The target was serine dehydrogenase proteinase: MKPVVLVHGFLTAKRLENIWREIKRYRDLDQIAGSPDTEIGLVIASEGGRAKKTIELIEKIKRDNIYLTAKIYQAESAAALLALAATEREIVQHGVFSIHLGAVTIESCDLAGRGKIPRARLSELKTVRQTAFDLLKLSGFPERGPFMDSLIARNRLALNPEECLELGLVQRII

The starting nanobody, numbered sequentially along its chain, was: QVQLVESGGGLVQAEGSLRLSCLVSGDIFSRNTAGWYRQAPGKQREFVARIAHNGQTNYADSVRGRFTISKDNSKKTLYLQMGSLQPEDTAVYYCRLKARRDYWGQGTQVTVSS

The predicted pose of the binder on its target:
């Protein structure tokens, strides 16, 4: 039996904590059985949410070497990062995948005073970007070429299922 | 047509080593998770090890530290290096490729004598 954890809607801190609790619950059952054979599945239909909290969840998954699969209906922004953190990914026909690197909007008064963009926000954006690049590299996404160039230039990249397969972001279209 | 063919099984003395191979026909090998399972007489088939497309591995507790799973995508071959073998490791070993459906090999017998 393959347990499923739903990742849907806006990813609030509470929803992300519930997702982790469900993943950990199934992981704990595997440990009792003495075998990590359980294939925990994420079903993702989400526009994203709290980037920092999503990265914290990703770090826990990586720390515990959890084997996850993801079935993607919609994975945008923070949800795309979570999908990339799964060990394997499949996307439905007409599914949506969109990578967001984040951006800083510089206002005219910021040029004069430098107080409009808090240091903590700049650090968070840098962490989001680094996490995205690390996950893309692990997926086999080309480190050079027109898709990477476009992502860097526009801070986002929307991909159809065939492009996801070609670029290594998913292993199957279903 | 996807086929999985195991080889490398046989009789070995306790504390010995053996290397199993699984040749996969088809172009879906590199992007899918592959693994090894085993079945001793009168027991259910049990998980031994898996390796995902990104190199992530998982092992059953009973083999951790003694067995190593690996693969060679260019040769479409999955490996299981088995060390410190014990009579309890005696089983038929099966390779598995997880795709839209599961593909299984025919199995190869490993017998560990004391």
């Amino acid at each position: 039996m393959k347990p499923v954890v739903l990742v849907h809607g806006f990813l609030t801190a509470k929803r992300l904590e519930n997702i982790w609790r469900e993943i950990k619950r199934y992981r704990d059952l595997d440990q009792i059985a003495g075998s990590p054979d359980t294939e925990i599945g994420l079903v993702i239909a989400s526009e994203g949410g709290r980037a920092k909290k999503t990265i914290e969840l990703i770090e826990k998954i990586k720390r515990d070497n959890i084997y996850l699969t993801a079935k993607i209906y919609q994975a945008e922004s923070a949800a795309a990062l979570l999908a990339l953190a799964a060990t394997e990914r499949e996307i439905v026909q007409h599914g949506v995948f969109s990578i967001h690197l984040g951006a800083v909007t510089i206002e005219s008064c910021d040029l004069a005073g430098r107080g409009k963009i808090p240091r903590a926000r700049l650090s968070e954006l840098k962490t989001v970007r680094q996490t995205a690049f690390d996950l893309l590299k692990l997926s086999g996404f080309p480190e050079r070429g027109p898709f990477m160039d476009s992502l860097i230039a526009r801070n986002r990249l929307a991909l159809n299922p065939e492009e996801c397969l070609e670029l290594g972001l998913v292993q199957r279209i279903i | 047509q996807v086929q999985l063919v195991e080889s490398g099984g046989g009789l070995v003395q306790a504390e010995g080593s053996l290397r199993l191979s699984c040749l996969v026909s088809g172009d879906i090998f590199s992007r899918n998770t592959a693994g090894w399972y085993r079945q001793a007489p009168g027991k259910q088939r049990e998980f031994v090890a898996r390796i995902a497309h990104n190199g992530q591995t998982n092992y059953a507790d009973s083999v951790r530290g003694r067995f190593t799973i690996s693969k060679d995508n260019s040769k479409k071959t999955l490996y299981l290096q088995m060390g410190s073998l014990q009579p309890e490791d005696t089983a038929v070993y099966y390779c598995r490729l997880k795709a839209r459906r599961d593909y299984w090999g025919q199995g190869t017998q490993v017998t560990v004598s004391s």

All structures and outcomes described here were computed predictions, and binding was never measured.

The first variant, with tyrosine in place of the binder's His53 and aspartate in place of Asn54, ranked far worse than the starting design. In CDR2, His53 had hydrogen-bonded to target Gln171 and the Thr87 backbone, while Asn54 had only grazed the surface. No reliable binding pose emerged to explain the loss.

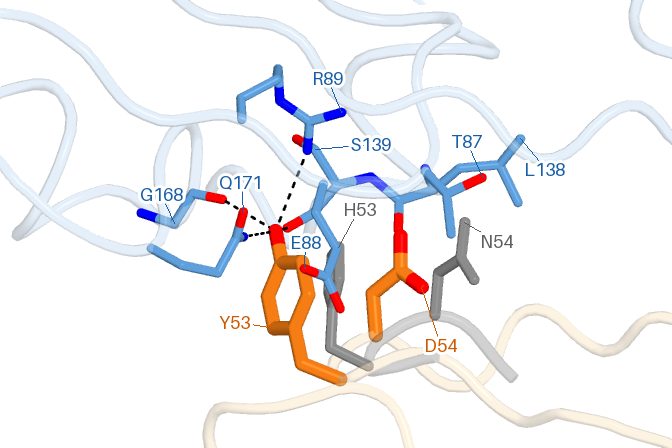
Tyrosine in place of His53 and aspartate in place of Asn54, with old side chains gray, new ones orange and target residues, including Thr87 and Gln171, blue. Only one of the repeated predictions is pictured each time, with dashes for its possible hydrogen bonds; the text goes by what most predictions agree on, which may be fewer bonds.

Combining the same two mutations with tryptophan in place of Gln56 was also strongly disfavored by the calculation. Gln56 had hydrogen-bonded to target Asn65, Thr87 and the Ile66 backbone. An indole cannot reproduce an amide's bonding pattern, but the uncertain pose left the cause open.

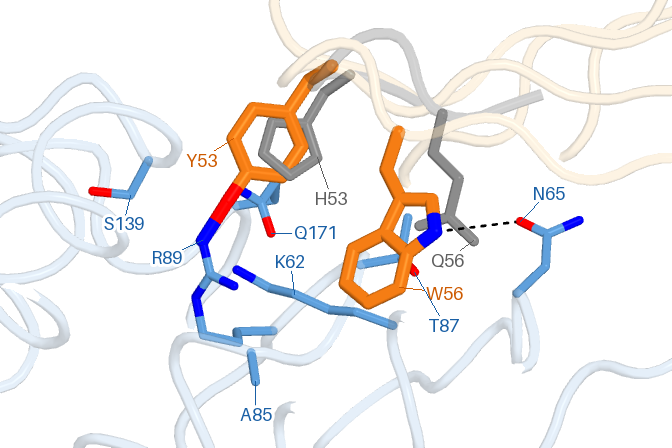
Tyrosine in place of His53 and tryptophan in place of Gln56, with target Asn65, Thr87 and Gln171.

With phenylalanine in place of His53 and arginine in place of Lys98, the modelled interaction got weaker. Phe53 lay against target Glu88 and Gln171 without histidine's hydrogen bonds. In CDR3, Arg98 kept the salt bridges to target Glu39 and Glu88 but lost the packing against Glu39. Either loss could have mattered.

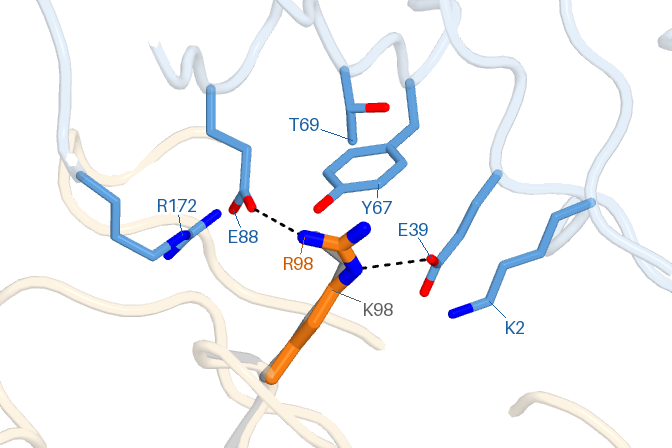
Arginine in place of Lys98, with target Glu39 and Glu88.

Arginine in place of Asn54 with lysine in place of Gln56 ranked far worse. The pair added positive charge to CDR2 and removed the amide that had bonded to target Asn65 and Thr87. The binder could not be placed reliably.

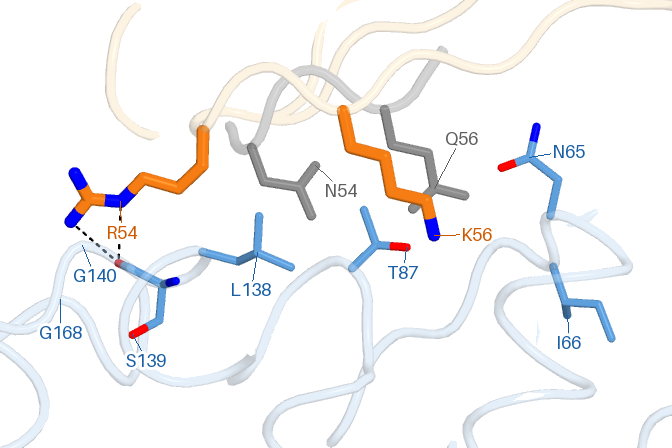
Lysine in place of Gln56 and arginine in place of Asn54, with target Asn65, Thr87 and Leu138.

Tyrosine in place of His53, tryptophan in place of Gln56 and glycine in place of Tyr59 ranked far better, and this variant replaced the starting design as the running best. Tyr53 hydrogen-bonded to target Arg89 and the Ser139 backbone while resting against Ser139 and Gln171. Trp56 kept a hydrogen bond to target Asn65 and spread its broad ring across Asn65, Ile66, Tyr67 and Thr87. Tyr59 had only brushed target Pro36, and Gly59 made no lasting contact.

Elsewhere, binder Asn54 gained a hydrogen bond to the target's Leu138 backbone, while binder Thr33 and Asn58 lost theirs to target Tyr67 and Asn65, respectively. Rings able both to pack and to hydrogen-bond plausibly suited this partly polar surface. However, both were present in the second variant, so keeping Asn54, introducing Gly59, or both also mattered.

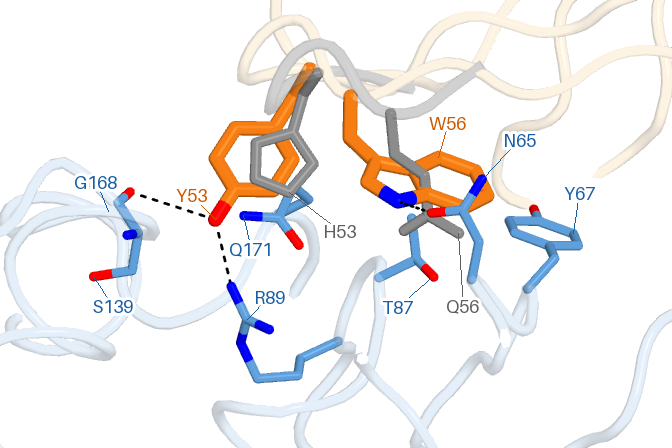
Tyrosine in place of His53 and tryptophan in place of Gln56, with target Asn65, Tyr67, Arg89 and Ser139.

The calculation strongly disfavored proline in place of Tyr53 with glycine in place of Asn58, and gave no dependable pose. Proline removed the hydroxyl available to target Arg89 and Ser139, whereas Asn58 had made little contact. Both mutations might also have reshaped CDR2.

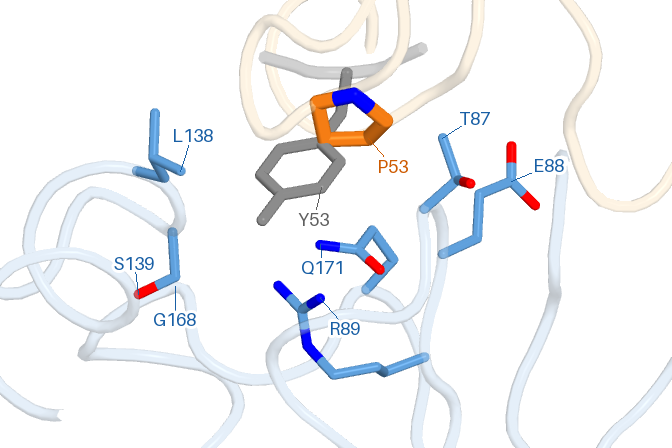
Proline in place of Tyr53, with target Arg89, Ser139 and Gln171.

A variant with glutamine in place of Arg31, threonine in place of Tyr53 and tyrosine in place of Asn54 ranked far worse. Arg31, in CDR1, had been peripheral, but the other two had bonded to target Arg89, Leu138 and Ser139. Threonine may have been too short to stand in for tyrosine, although no trustworthy pose confirmed this.

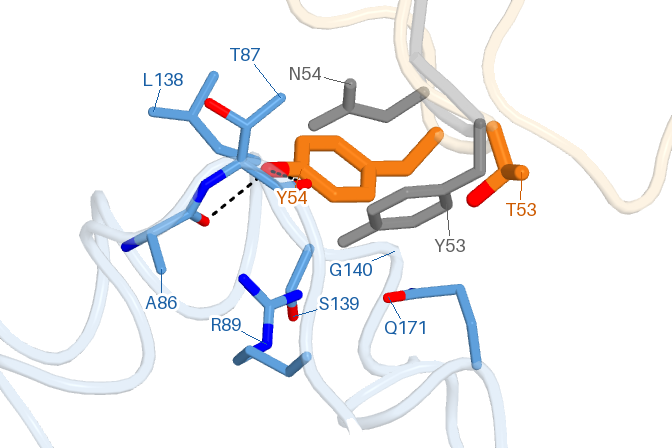
Threonine in place of Tyr53 and tyrosine in place of Asn54, with target Arg89, Leu138 and Ser139.

The modelled interaction became much weaker with leucine in place of Thr57, phenylalanine in place of Arg96 and arginine in place of Lys98. Thr57 had bonded to target Asn65 through its backbone, while Arg96 and Lys98 had formed salt bridges with target Glu39 and Glu88. The pose was unresolved, but losing a positive charge beside Glu39 was a plausible cost.

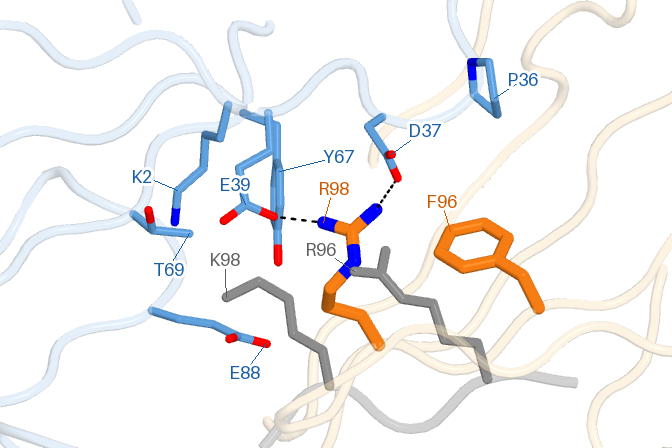
Arginine in place of Lys98 and phenylalanine in place of Arg96, with target Glu39 and Glu88.

Serine in place of Ala52, phenylalanine in place of Tyr53 and lysine in place of Trp56 were together strongly disfavored. Ala52 had scarcely met the target, so the lost hydroxyl near target Arg89 and the lost ring over Tyr67 seemed likelier causes, though the new contacts could not be established.

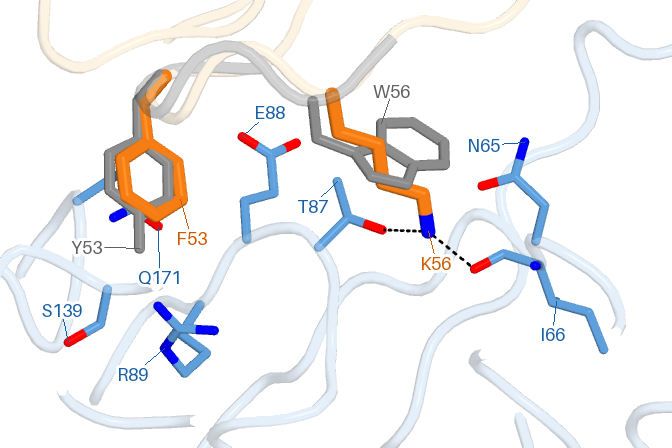
Phenylalanine in place of Tyr53 and lysine in place of Trp56, with target Asn65, Arg89 and Ser139.

Histidine in place of Thr57 with lysine in place of Arg100 ranked better, and both mutations entered the running best. His57 preserved the hydrogen bond to target Asn65, which used the binder's backbone. In CDR3, Arg100 had bonded to the backbone of target Ile173, whereas Lys100 only skimmed Arg172 and Ile173. These contacts did not explain the gain.

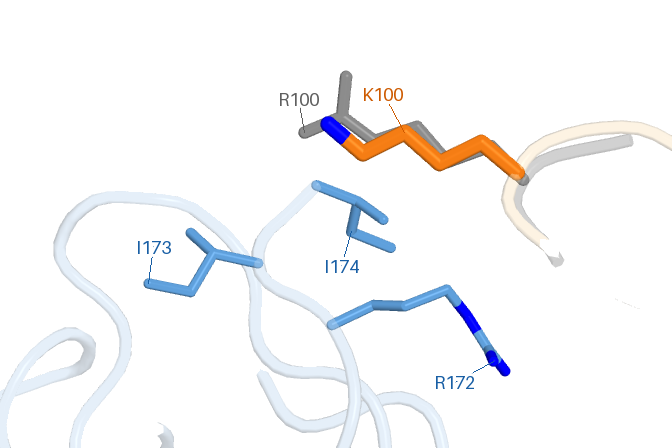
Lysine in place of Arg100, with target Arg172 and Ile173.

Glutamine in place of Trp56 with arginine in place of Lys98 made the modelled interaction much weaker. Gln56 engaged only target Thr87, and binder Tyr53 and Asn54 lost their bonds to the target backbone. Arg98 added a salt bridge to target Glu39 and a backbone hydrogen bond to Arg172, but approached the like-charged Lys2. The tryptophan may therefore have helped to seat its CDR2 neighbours.

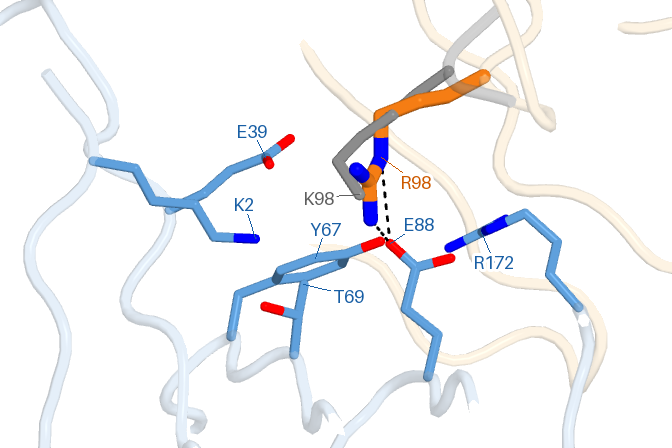
Arginine in place of Lys98, with target Lys2, Glu39, Glu88 and Arg172.

With serine in place of Thr33 and arginine in place of Lys100, the design ranked worse. Ser33, in CDR1, retained the hydrogen bond to target Glu88, and Arg100 regained its bond to the target's Ile173 backbone. The contacts offered no clear explanation, although both comparisons at position 100 were consistent with a preference for lysine.

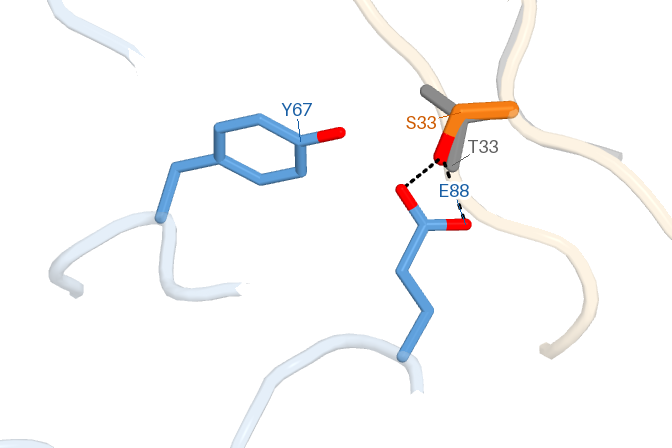
Serine in place of Thr33, with target Tyr67 and Glu88.

Glutamate in place of Asn54 with isoleucine in place of Trp56 was strongly disfavored and yielded no settled pose. The mutations replaced the residue bonded to the target's Leu138 backbone and the indole that had covered target Asn65 to Tyr67. Isoleucine offers less surface and no side-chain hydrogen bond, which may have contributed.

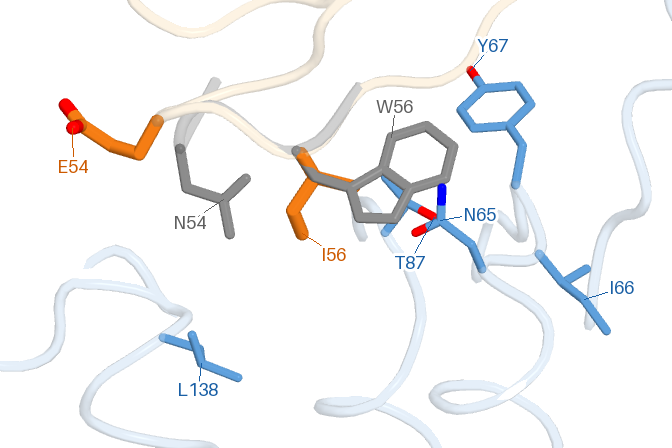
Isoleucine in place of Trp56 and glutamate in place of Asn54, laid onto the earlier pose, with target Asn65, Tyr67 and Leu138.

A variant carrying serine in place of Thr33, lysine in place of His57 and tryptophan in place of Arg96 ranked far worse. The original residues had engaged target Glu88, Asn65 and Glu39, respectively. As with phenylalanine earlier, an aromatic residue at position 96 accompanied an unreliable pose, suggesting that the salt bridge mattered.

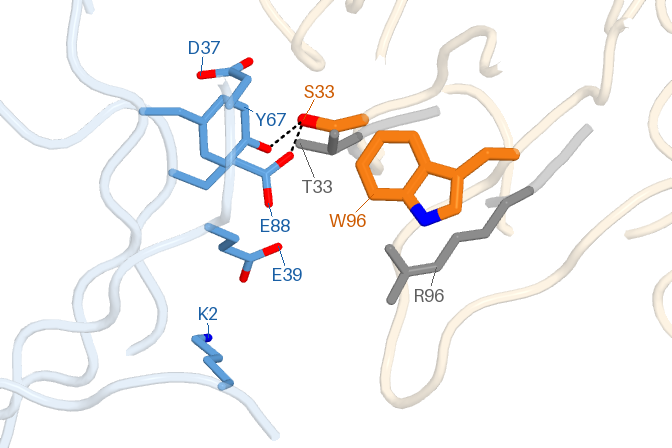
Serine in place of Thr33 and tryptophan in place of Arg96, with target Glu39 and Glu88.

Tyrosine in place of Arg50 with phenylalanine in place of Tyr53 greatly weakened the modelled interaction. In CDR2, Tyr50 lay against target Pro36, Tyr67 and Thr87 but gave up arginine's salt bridge to Asp37. Phe53 touched target Arg89 and Gln171 without hydrogen bonding. The binder shifted, and its Asn54 and Trp56 lost their hydrogen bonds too. New contacts elsewhere apparently did not compensate.

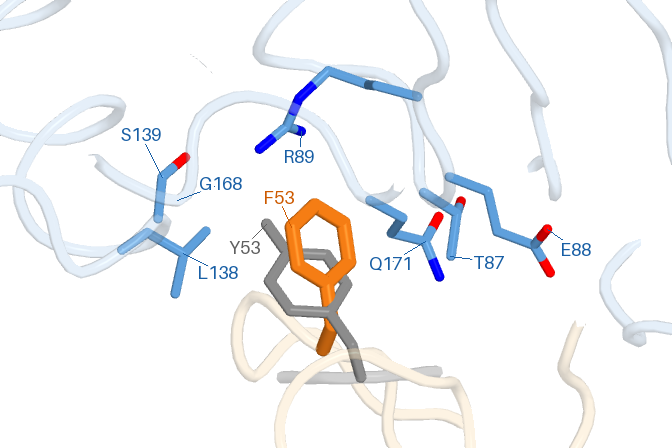
Phenylalanine in place of Tyr53, with target Arg89, Ser139 and Gln171.

The calculation strongly disfavored phenylalanine in place of Tyr53 with threonine in place of Trp56. Phe53 packed against target Glu88 and Gln171 but lacked the bonds to Arg89 and Ser139. The small Thr56 reached only target Thr87, and binder His57 lost its bond to target Asn65, suggesting a looser hold along CDR2.

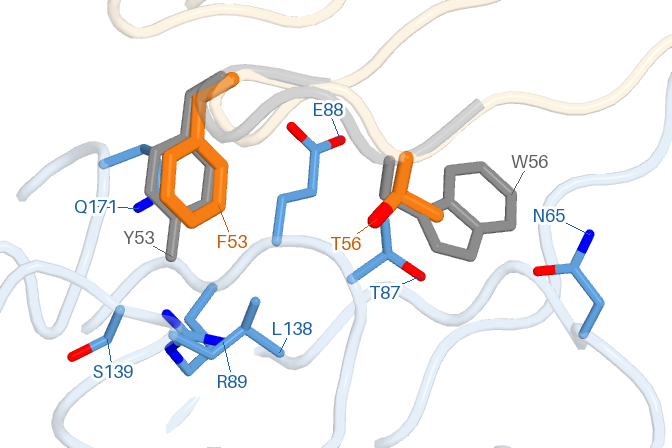
Phenylalanine in place of Tyr53 and threonine in place of Trp56, with target Asn65, Thr87 and Arg89.

Valine in place of Arg31 with asparagine in place of Thr33 ranked far worse. In the running best, Arg31 leaned on target Leu165 and Thr33 hydrogen-bonded to target Glu88. Altered side-chain lengths may have disturbed both contacts, but the pose was too uncertain to tell.

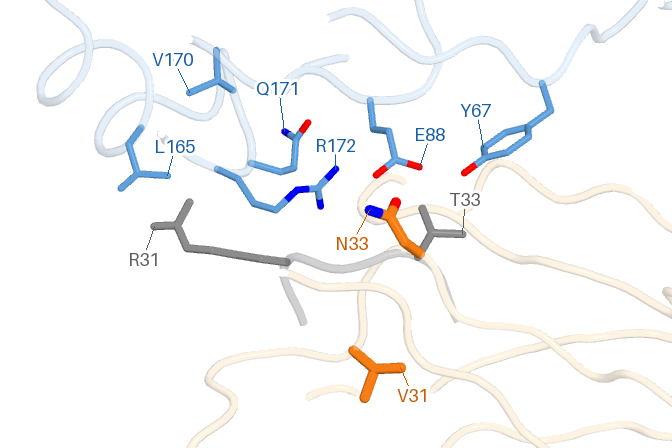
Asparagine in place of Thr33 and valine in place of Arg31, laid onto the earlier pose, with target Glu88 and Leu165.

With serine in place of Arg31 and valine in place of Asn32, the modelled interaction was much weaker. The short Ser31 no longer reached target Leu165, and the nonpolar Val32 lost asparagine's hydrogen bond to target Arg172. Both losses may have contributed.

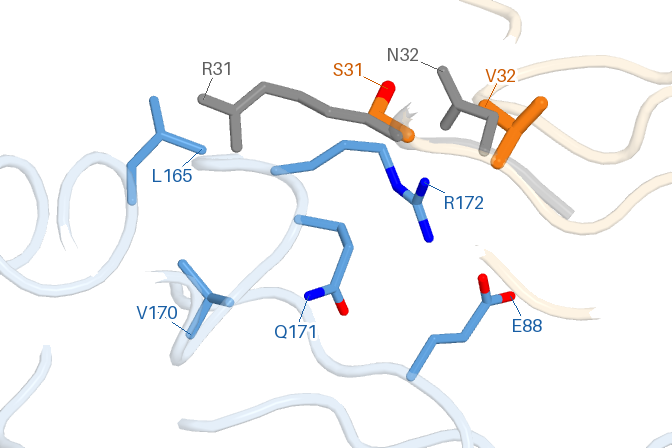
Serine in place of Arg31 and valine in place of Asn32, with target Leu165 and Arg172.

The best design overall carried Tyr53, Trp56, His57, Gly59 and Lys100. It ranked far better than the start and had a confidently predicted interface.

Its sequence was: QVQLVESGGGLVQAEGSLRLSCLVSGDIFSRNTAGWYRQAPGKQREFVARIAYNGWHNGADSVRGRFTISKDNSKKTLYLQMGSLQPEDTAVYYCRLKAKRDYWGQGTQVTVSS

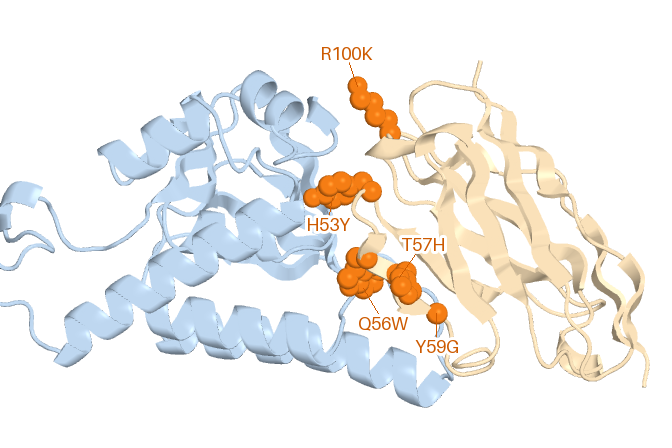
The final complex, with the target pale blue, the binder pale orange and side chains differing from the start as orange spheres.

The predictions favored a CDR2 whose aromatic residues could also hydrogen-bond: tyrosine at position 53 against target Arg89, Ser139 and Gln171, and tryptophan at 56 across target Asn65, Ile66, Tyr67 and Thr87. Between them, they favored retaining Asn54 for the target's Leu138 backbone. Positive side chains at binder positions 50, 96 and 98 complemented target Asp37, Glu39 and Glu88, with framework Tyr37 and Phe47 also meeting Asp37. In CDR1, the long Arg31 and polar Asn32 and Thr33 engaged target Leu165, Arg172 and Glu88, respectively.

The calculation disfavored variants that removed the hydroxyl at binder position 53, shrank 56, replaced Asn54, exchanged Arg50 or Arg96 for aromatics, put arginine at 98 or altered positions 31 to 33. Because mutations always came in combination, these predicted preferences were firmer for the pattern as a whole than for any single residue.